# Fitting a nanobody to a DUF7660 domain

A tyrosine on one of the target's helices sits where two loops of the starting nanobody meet, with CDR1 and CDR3 both resting against it. The target is a DUF7660 domain-containing protein from Bacteroidota, possibly just one domain of it.

Target sequence: MGNNTLPEEVTDRKSFVEFCNSLRTEFNADNDSWKNNTLSTFLEALESYANDIQGYYNNNHLGINADIPTWRTFAAILRGASIYE

Starting nanobody: DVQLVESGGGLVQPGGSLRLSCAYSGSVFLVDFMDWYRQAPGKERELVAGIFVMFGGDADSTNYADSVKGRFTISRDSAKNTVYLQMNSLKPEDTAVYYCNAKRMKRGGEKHYWGQGTQVTVSS

Co-folded model of the target and the binder:
Amino acid sequence: MGNNTLPEEVTDRKSFVEFCNSLRTEFNADNDSWKNNTLSTFLEALESYANDIQGYYNNNHLGINADIPTWRTFAAILRGASIYE
Amino acid sequence: DVQLVESGGGLVQPGGSLRLSCAYSGSVFLVDFMDWYRQAPGKERELVAGIFVMFGGDADSTNYADSVKGRFTISRDSAKNTVYLQMNSLKPEDTAVYYCNAKRMKRGGEKHYWGQGTQVTVSS
Repeated sequence: MGNNTLPEEVTDRKSFVEFCNSLRTEFNADNDSWKNNTLSTFLEALESYANDIQGYYNNNHLGINADIPTWRTFAAILRGASIYE
Repeated sequence: DVQLVESGGGLVQPGGSLRLSCAYSGSVFLVDFMDWYRQAPGKERELVAGIFVMFGGDADSTNYADSVKGRFTISRDSAKNTVYLQMNSLKPEDTAVYYCNAKRMKRGGEKHYWGQGTQVTVSS
């Protein structure tokens, strides 16, 4: 329970570090669960997801502004990049 | 692949409450948004409530149709891959088949997964 940090729990630098550890642990345990499981594909997906996400918030009628830098937004973008095709 | 199973529908009197559940298979990071839609006989399917799965259901990460604001609450149980719709102060016009929908963002669009629906009937 306490080792699997979700983006919703990421509120500061410490919890962001914990979240990154959770991502690394997940990847090392089963890297085929990630659609983007090489550095190159992950970085490409990170760029694309970060570029696209505001449109998805808007299309789903959410009040989230992706231009406001928050720790949980950074975590959500990293999380999304693992599967964004 | 993502599979969705709705439950919790039924017959209730006006003013009553029901809680719908949508359990989904797969890991939480395979979907970005979970929504409840409803469709009454002879009407178009309409969005009722939605949630950005990664943020867990705070005010910025949830959305409601005007007709249900203040009466319905969408929430997520991160431990069980389950999304709920708490429906309070039910009215006859809430009678419909309620569908759970999951969305996964993709370049150029979205992929949707639908449950089979659960009937909610509000009648005295």

Every structure and verdict here comes from computation, and no affinity has been measured. Numbering runs sequentially along each chain, without an antibody scheme. Mutated positions always belong to the binder, and each mutant is compared with the working design, the best so far.

## V to L at position 53, F to Y at position 55

Problem: Would these CDR2 mutations tighten or loosen the grip on the target?

Solution: Neither, the prediction suggests, so the starting design stays. Position 53 only grazes target E8 either way. Y55 loses target T73 but keeps I64, R72 and A76, so either ring seems to suit this patch.

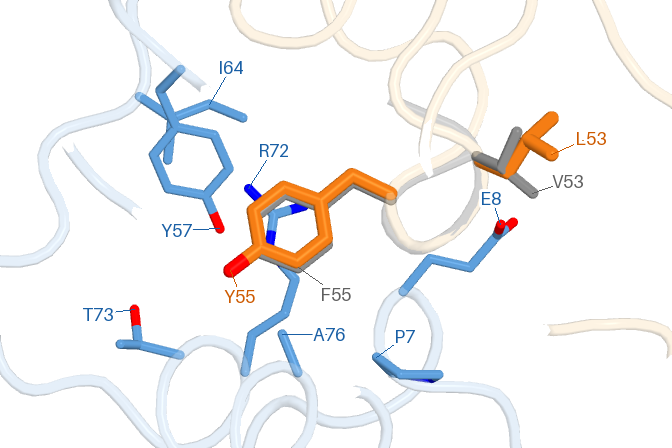
F to Y at position 55 and V to L at position 53 near target E8, I64 and R72, with old side chains gray, new ones orange and target residues blue. In every panel, a dashed line is a polar contact in that particular model; the discussion ignores those that don't recur across predictions.

## L to Q at position 30, F to V at position 33

Problem: Is this CDR1 pair likely to harm binding?

Solution: No, it is predicted to be about neutral, and we keep the working design. Position 30 merely brushes target I83 in both. The smaller V33 keeps target N60 but gives up Y56 and L62, a loss that new contacts from binder F52, F55 and D60 may offset.

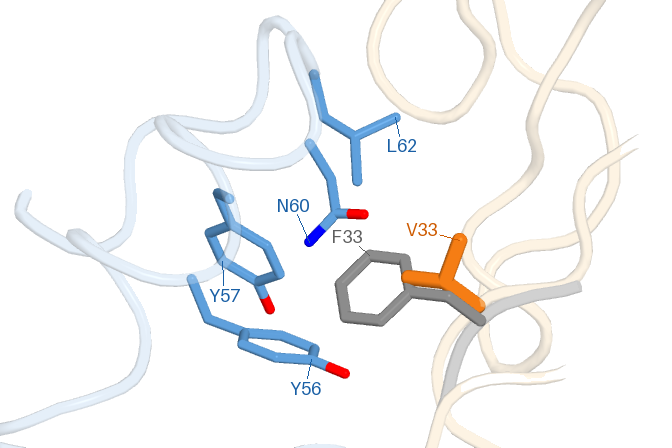
F to V at position 33, with target Y56, N60 and L62.

## M to F at position 54, K to R at position 106

Problem: Do these mutations in CDR2 and CDR3 cost us any binding?

Solution: No, predicted binding improves, and both carry forward. F54 keeps methionine's packing on target P7, A76 and R79 and its backbone hydrogen bond to E8, while adding L6, Y49 and G80. R106 loses a backbone hydrogen bond to target Y56. A broad ring filling a largely nonpolar pocket is the likelier explanation, though neither mutation is tested alone.

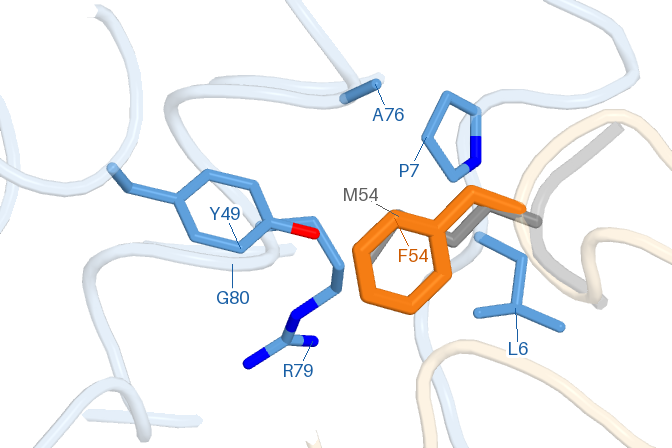
M to F at position 54, with target L6, P7, Y49, A76, R79 and G80.

## F to R at position 29, R to H at position 104, M to F at position 105

Problem: Tighter or looser binding after these CDR1 and CDR3 mutations?

Solution: Tighter, as modelled, and all three join the working design. F29 has no stable contact by now. R29 forms a salt bridge with target E26, packs against N4 and W34, and hydrogen-bonds to S82 and the S33 backbone, despite the positive R79 nearby.

H104 removes a positive charge beside target K35 and hydrogen-bonds to the I83 backbone. F105 extends methionine's contact with target Y56 to Y49, D52, I53 and Y84. Any of the three could contribute.

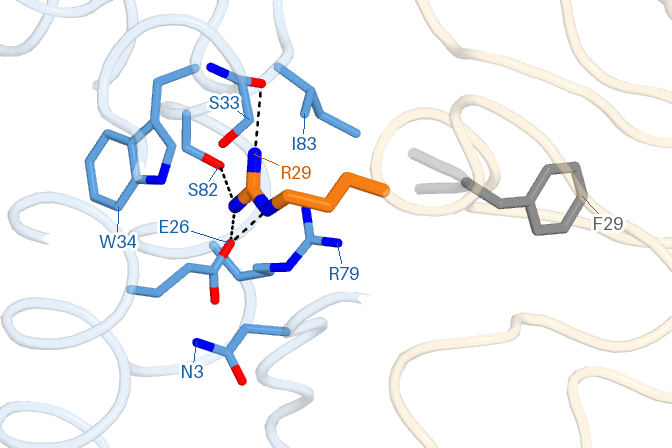
F to R at position 29, with target E26, S33, W34, R79 and S82.

## V to T at position 28, R to E at position 29, F to Q at position 105

Problem: Do these CDR1 and CDR3 mutations make a weaker binder?

Solution: Yes, much weaker by prediction, so we discard them. E29 loses arginine's whole network, plausibly because it shares the charge of target E26. Polar Q105 keeps only target Y56 from phenylalanine's broad footprint, and T28 loses a faint touch on target N4.

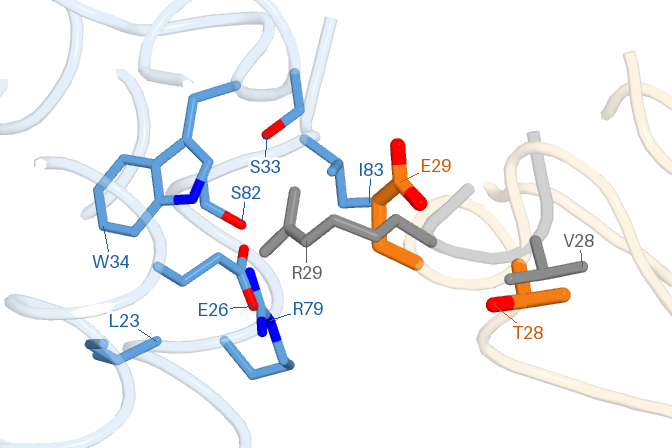
R to E at position 29 and V to T at position 28, with target E26, W34 and R79.

## R to H at position 29, D to I at position 32, F to V at position 52

Problem: Would these CDR1 and CDR2 mutations strengthen the grip?

Solution: No, the predicted grip is far weaker, and we drop them. With no reliable placement of the binder, we can only infer why. Histidine may be too short and weakly charged for target E26, isoleucine cannot copy aspartate's hydrogen bond to target Y56, and valine offers target Y57 and L62 less surface than a ring.

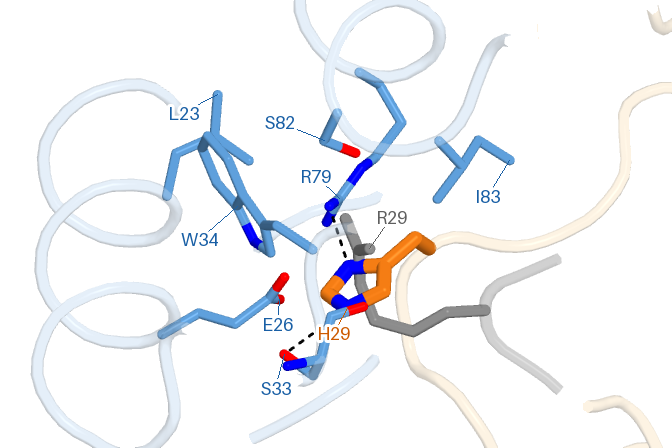
R to H at position 29, with target E26, S33 and W34.

## R to E at position 29, F to H at position 54, F to D at position 55

Problem: Would this trio in CDR1 and CDR2 tighten or loosen the grip?

Solution: Loosen it greatly, in the model, so the working design stands. E29 only packs against target I83. H54 loses target L6, G80 and the backbone bond to E8. D55 gains a salt bridge with target R72 but abandons P7, I64 and A76. One new charge pair apparently cannot repay so many losses.

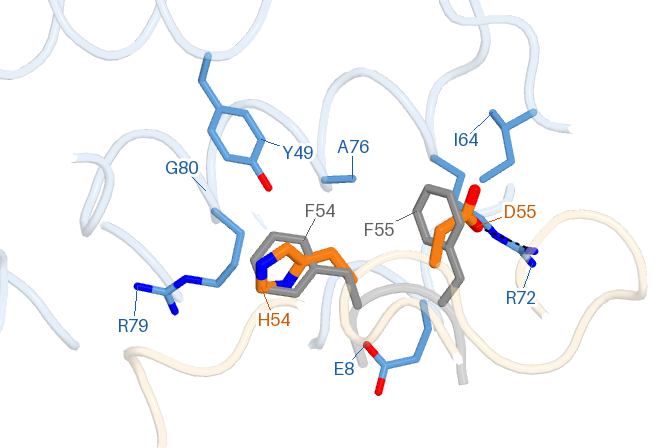
F to H at position 54 and F to D at position 55, with target E8, R72 and A76.

## R to G at position 29, E to T at position 110

Problem: Are these CDR1 and CDR3 mutations likely to be harmful?

Solution: Yes, they are predicted to hurt binding, and we leave them behind. Glycine has no side chain to reach target E26, W34 or S82. The shorter T110 only skims target Y56, where glutamate packs, so both losses may count.

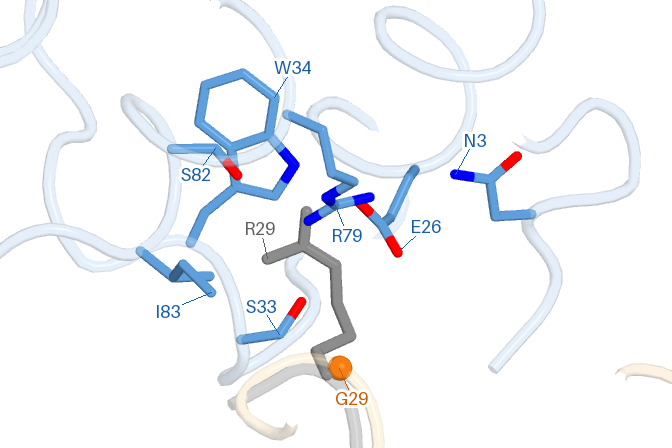
R to G at position 29, with target E26, W34 and S82.

## F to I at position 33, F to Y at position 54

Problem: Do these CDR1 and CDR2 mutations cost us anything?

Solution: Yes, some predicted binding is lost, and neither is kept. I33 lets go of target Y56 and L62, although valine does the same in a neutral mutant. Suspicion therefore leans toward Y54, which loses target L6 and brings a hydroxyl into a largely nonpolar pocket. Binder D32 also loses its hold on target Y56.

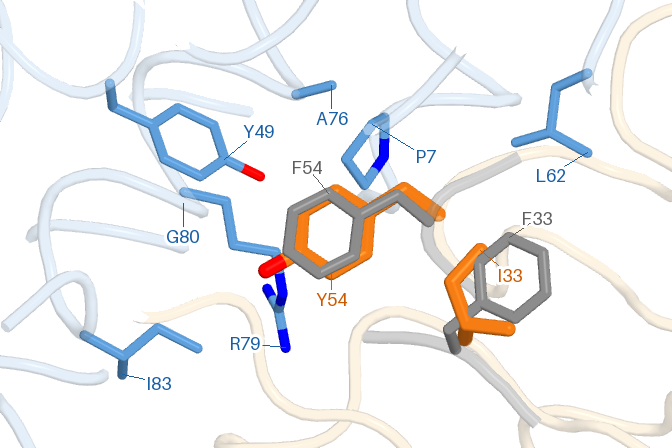
F to Y at position 54 and F to I at position 33, with target P7, L62, A76 and R79.

## D to N at position 32, F to M at position 52

Problem: Tighter or looser binding after this CDR1 and CDR2 pair?

Solution: Looser, by prediction, so we pass over it. Uncharged N32 loses aspartate's hydrogen bond and packing with target Y56. M52 still covers target Y57 and L62, but binder F54 slips off target A76 and G80, so the damage may spread beyond the mutated residues.

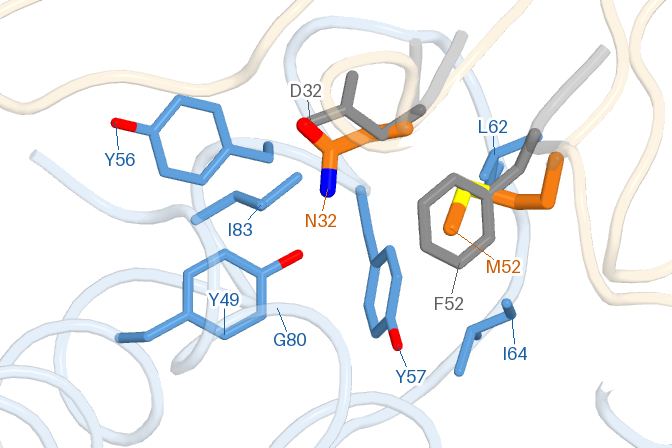
F to M at position 52 and D to N at position 32, with target Y56, Y57 and L62.

## R to K at position 29, F to Y at position 52

Problem: Do these conservative CDR1 and CDR2 mutations make a weaker binder?

Solution: Yes, weaker as computed, and the working design remains. Y52 adds a hydrogen bond to target Y57 and packing on I64. K29 keeps the salt bridge with target E26 but loses N4, S33, W34, R79 and S82. Charge alone seems unable to replace arginine's flat group of hydrogen-bond donors, though Y52 may share the blame.

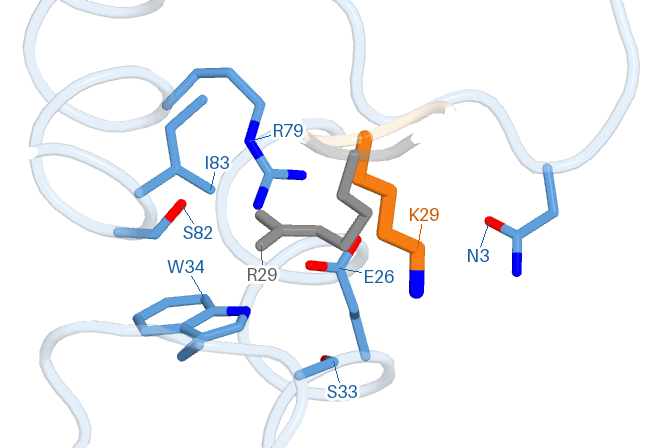
R to K at position 29, with target E26, S33, W34 and S82.

## G to Y at position 56, E to L at position 110

Problem: Would these CDR2 and CDR3 mutations strengthen the grip?

Solution: No, predicted binding falls sharply, and we reject them. No convincing complex emerges, and the old contacts explain little: binder G56 just grazes target E8, while binder E110 packs on target Y56. Perhaps CDR2 needs glycine's flexibility or small size.

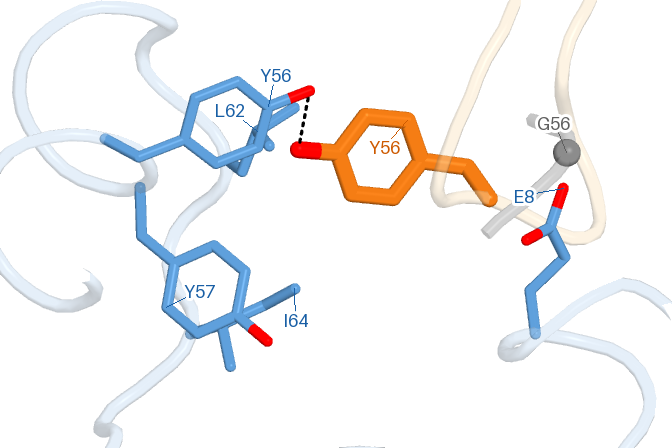
G to Y at binder position 56, with target E8, Y57 and I64.

## F to W at position 52, F to Y at position 55, R to K at position 107

Problem: Would these CDR2 and CDR3 mutations tighten or loosen the grip?

Solution: Loosen it considerably, says the prediction, so none is kept. W52 reaches more of the target, adding I64, R72 and A76, while Y55 moves from target P7 and I64 toward V10 and A75. Since Y55 appears earlier in a neutral mutant, tryptophan may be crowding it. K107 keeps the salt bridge with target E44 but loses hydrogen bonds to S48, Y84 and E85.

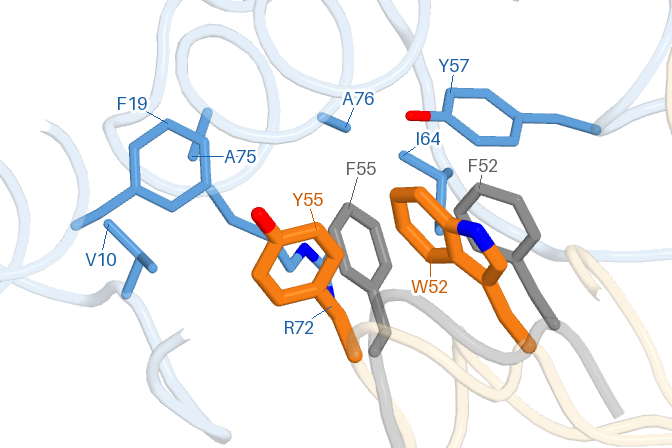
F to Y at position 55 and F to W at position 52, with target V10, Y57, I64 and R72.

## D to E at position 32, F to H at position 33

Problem: Are these neighbouring CDR1 mutations likely to harm binding?

Solution: No, they are predicted to help, and both enter the working design. The longer E32 leaves target Y56 to hydrogen-bond with Y49 and pack on I83. H33 keeps target N60 and L62 but releases Y56. Binder R29 gains packing on target R79 and I83, hinting at a better-seated loop. Binder F105 loses packing, however, so the contacts only partly explain the gain.

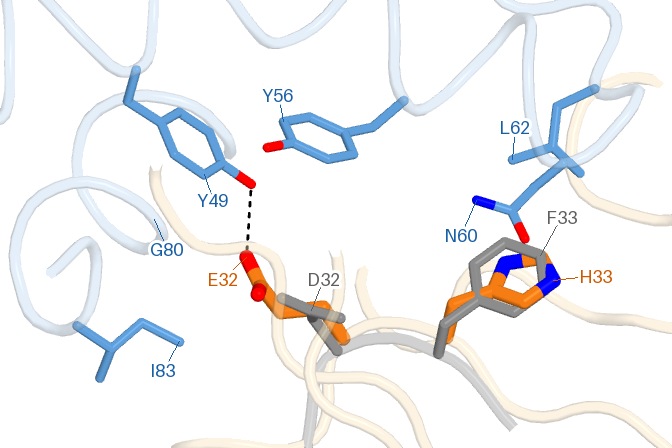
F to H at position 33 and D to E at position 32, with target Y49, N60, L62 and I83.

## F to W at position 52, V to L at position 53, R to Y at position 107

Problem: Do these CDR2 and CDR3 mutations cost us any binding?

Solution: Yes, a great deal of predicted binding, and we discard them. The binder finds no dependable position. Tyrosine cannot reproduce arginine's salt bridge with target E44, and tryptophan may be too bulky beside target Y57, L62 and I64. L53, seen earlier in a neutral mutant, is a less likely cause.

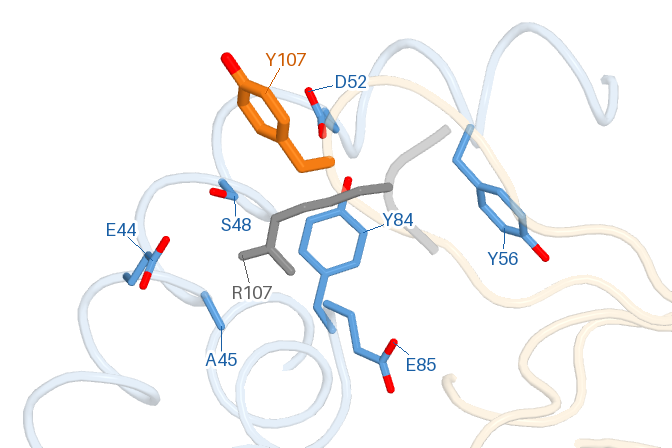
R to Y at position 107, with target E44, Y84 and E85.

## R to S at position 29, D to T at position 58

Problem: Tighter or looser binding after these CDR1 and CDR2 mutations?

Solution: Far looser, as predicted, so the working design holds. The model cannot place this mutant with confidence. Two salt bridges lose their binder partners at once, R29 with target E26 and D58 with target R72, and short neutral side chains presumably replace neither.

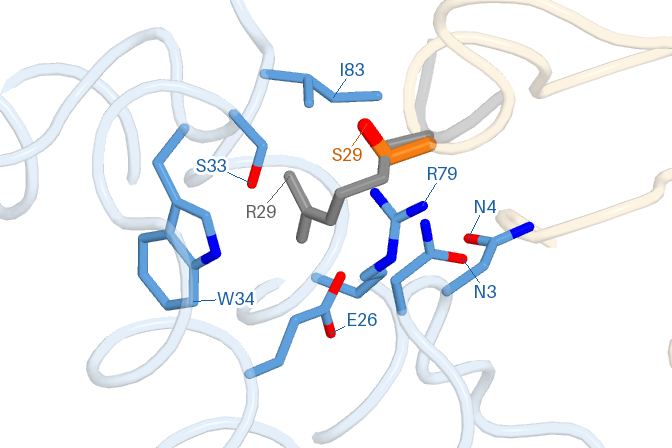
R to S at position 29, laid onto the earlier design's pose, with target E26, W34 and R79.

## F to Y at position 52, H to Y at position 104

Problem: Do these tyrosines in CDR2 and CDR3 make a weaker binder?

Solution: Yes, a much weaker one by prediction, and we set them aside. No trustworthy complex forms, leaving the cause uncertain. Y52 does fit against target Y57 in an earlier, also weaker, mutant. The larger Y104 may disrupt histidine's hydrogen bond to the target I83 backbone and its packing on E85.

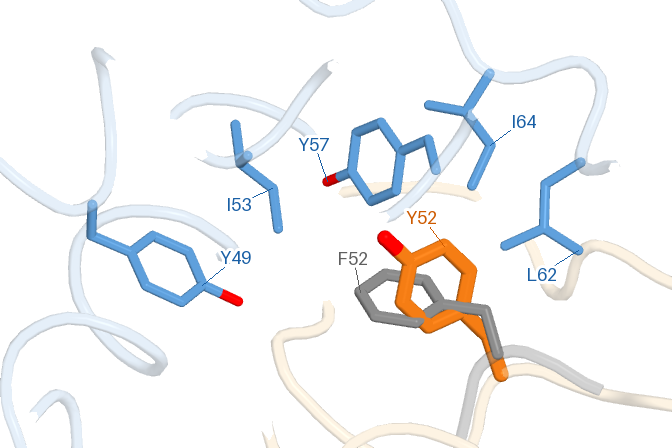
F to Y at position 52, laid onto the earlier design's pose, with target Y57, L62 and I64.

## F to I at position 105, R to G at position 106

Problem: Would these CDR3 mutations strengthen the grip?

Solution: No, they weaken it in the model and are not kept. I105 holds target Y56 but loses I53. G106 loses the packing on target E85 and the backbone bond to Y56 that arginine has by now. Glycine may also make the loop floppier.

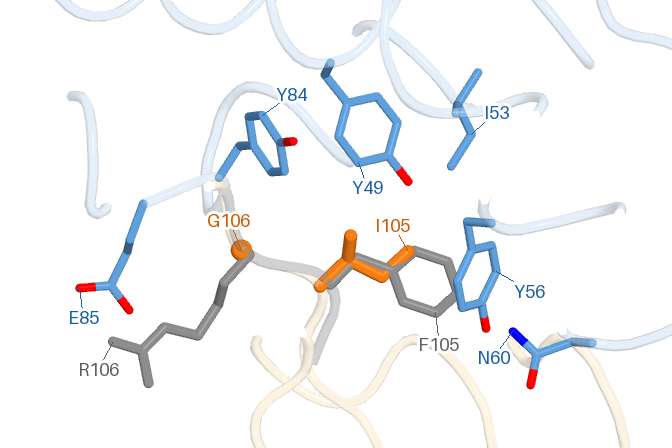
F to I at position 105 and R to G at position 106, with target I53, Y56 and E85.

## H to T at position 33, F to E at position 54

Problem: Would this CDR1 and CDR2 pair tighten or loosen the grip?

Solution: Loosen it severely, by prediction, so we drop it. The binder's placement becomes uncertain. Threonine offers target N60 and L62 less surface, but position 33 tolerates a small residue in an earlier mutant. The likelier trouble is E54, which would put a charge in the pocket lined by target L6, P7, A76 and G80.

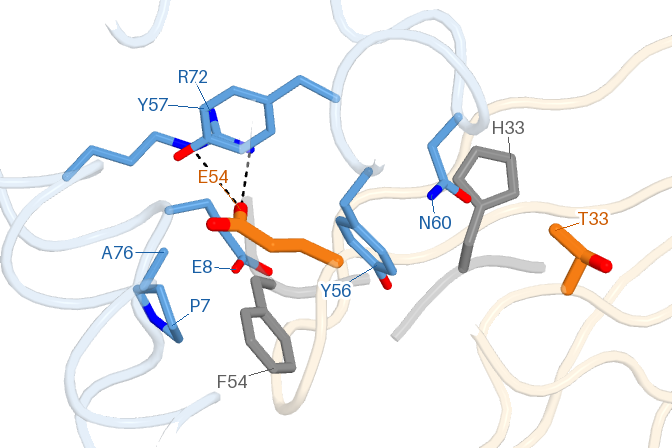
F to E at position 54 and H to T at position 33, with target P7, N60 and A76.

## What this target wants

The best design carries R29, E32, H33, F54, H104, F105 and R106. It is predicted to bind far better than the start, with a confidently modelled interface.

Final sequence: DVQLVESGGGLVQPGGSLRLSCAYSGSVRLVEHMDWYRQAPGKERELVAGIFVFFGGDADSTNYADSVKGRFTISRDSAKNTVYLQMNSLKPEDTAVYYCNAKHFRRGGEKHYWGQGTQVTVSS

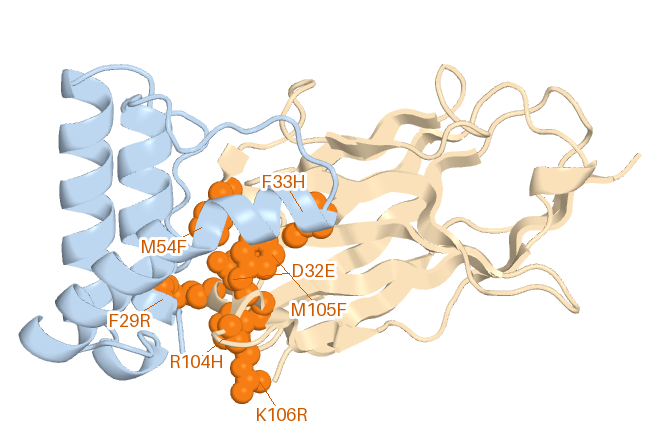
The final complex, target pale blue and binder pale orange, with side chains that differ from the start as orange spheres.

Because mutations arrive together, each position's role is an inference. The predictions favor arginine at binder position 29, pairing with target E26 while reaching S33, W34 and S82, and at 107, facing target E44, Y84 and E85. They favor phenylalanine at 54 for the pocket around target L6, P7 and A76, at 52 against target Y57 and L62, and at 105 against target I53 and Y56. Position 55 appears to want a ring too.

Around that core, the predictions favor binder E32 toward target Y49 alongside H33, H104 against the target I83 backbone, and D58 paired with target R72. They disfavor shortening either key arginine or reversing the charge at 29, polar replacements at 54 and 105, extra bulk at 52, and trading glycine at 56 for a large ring.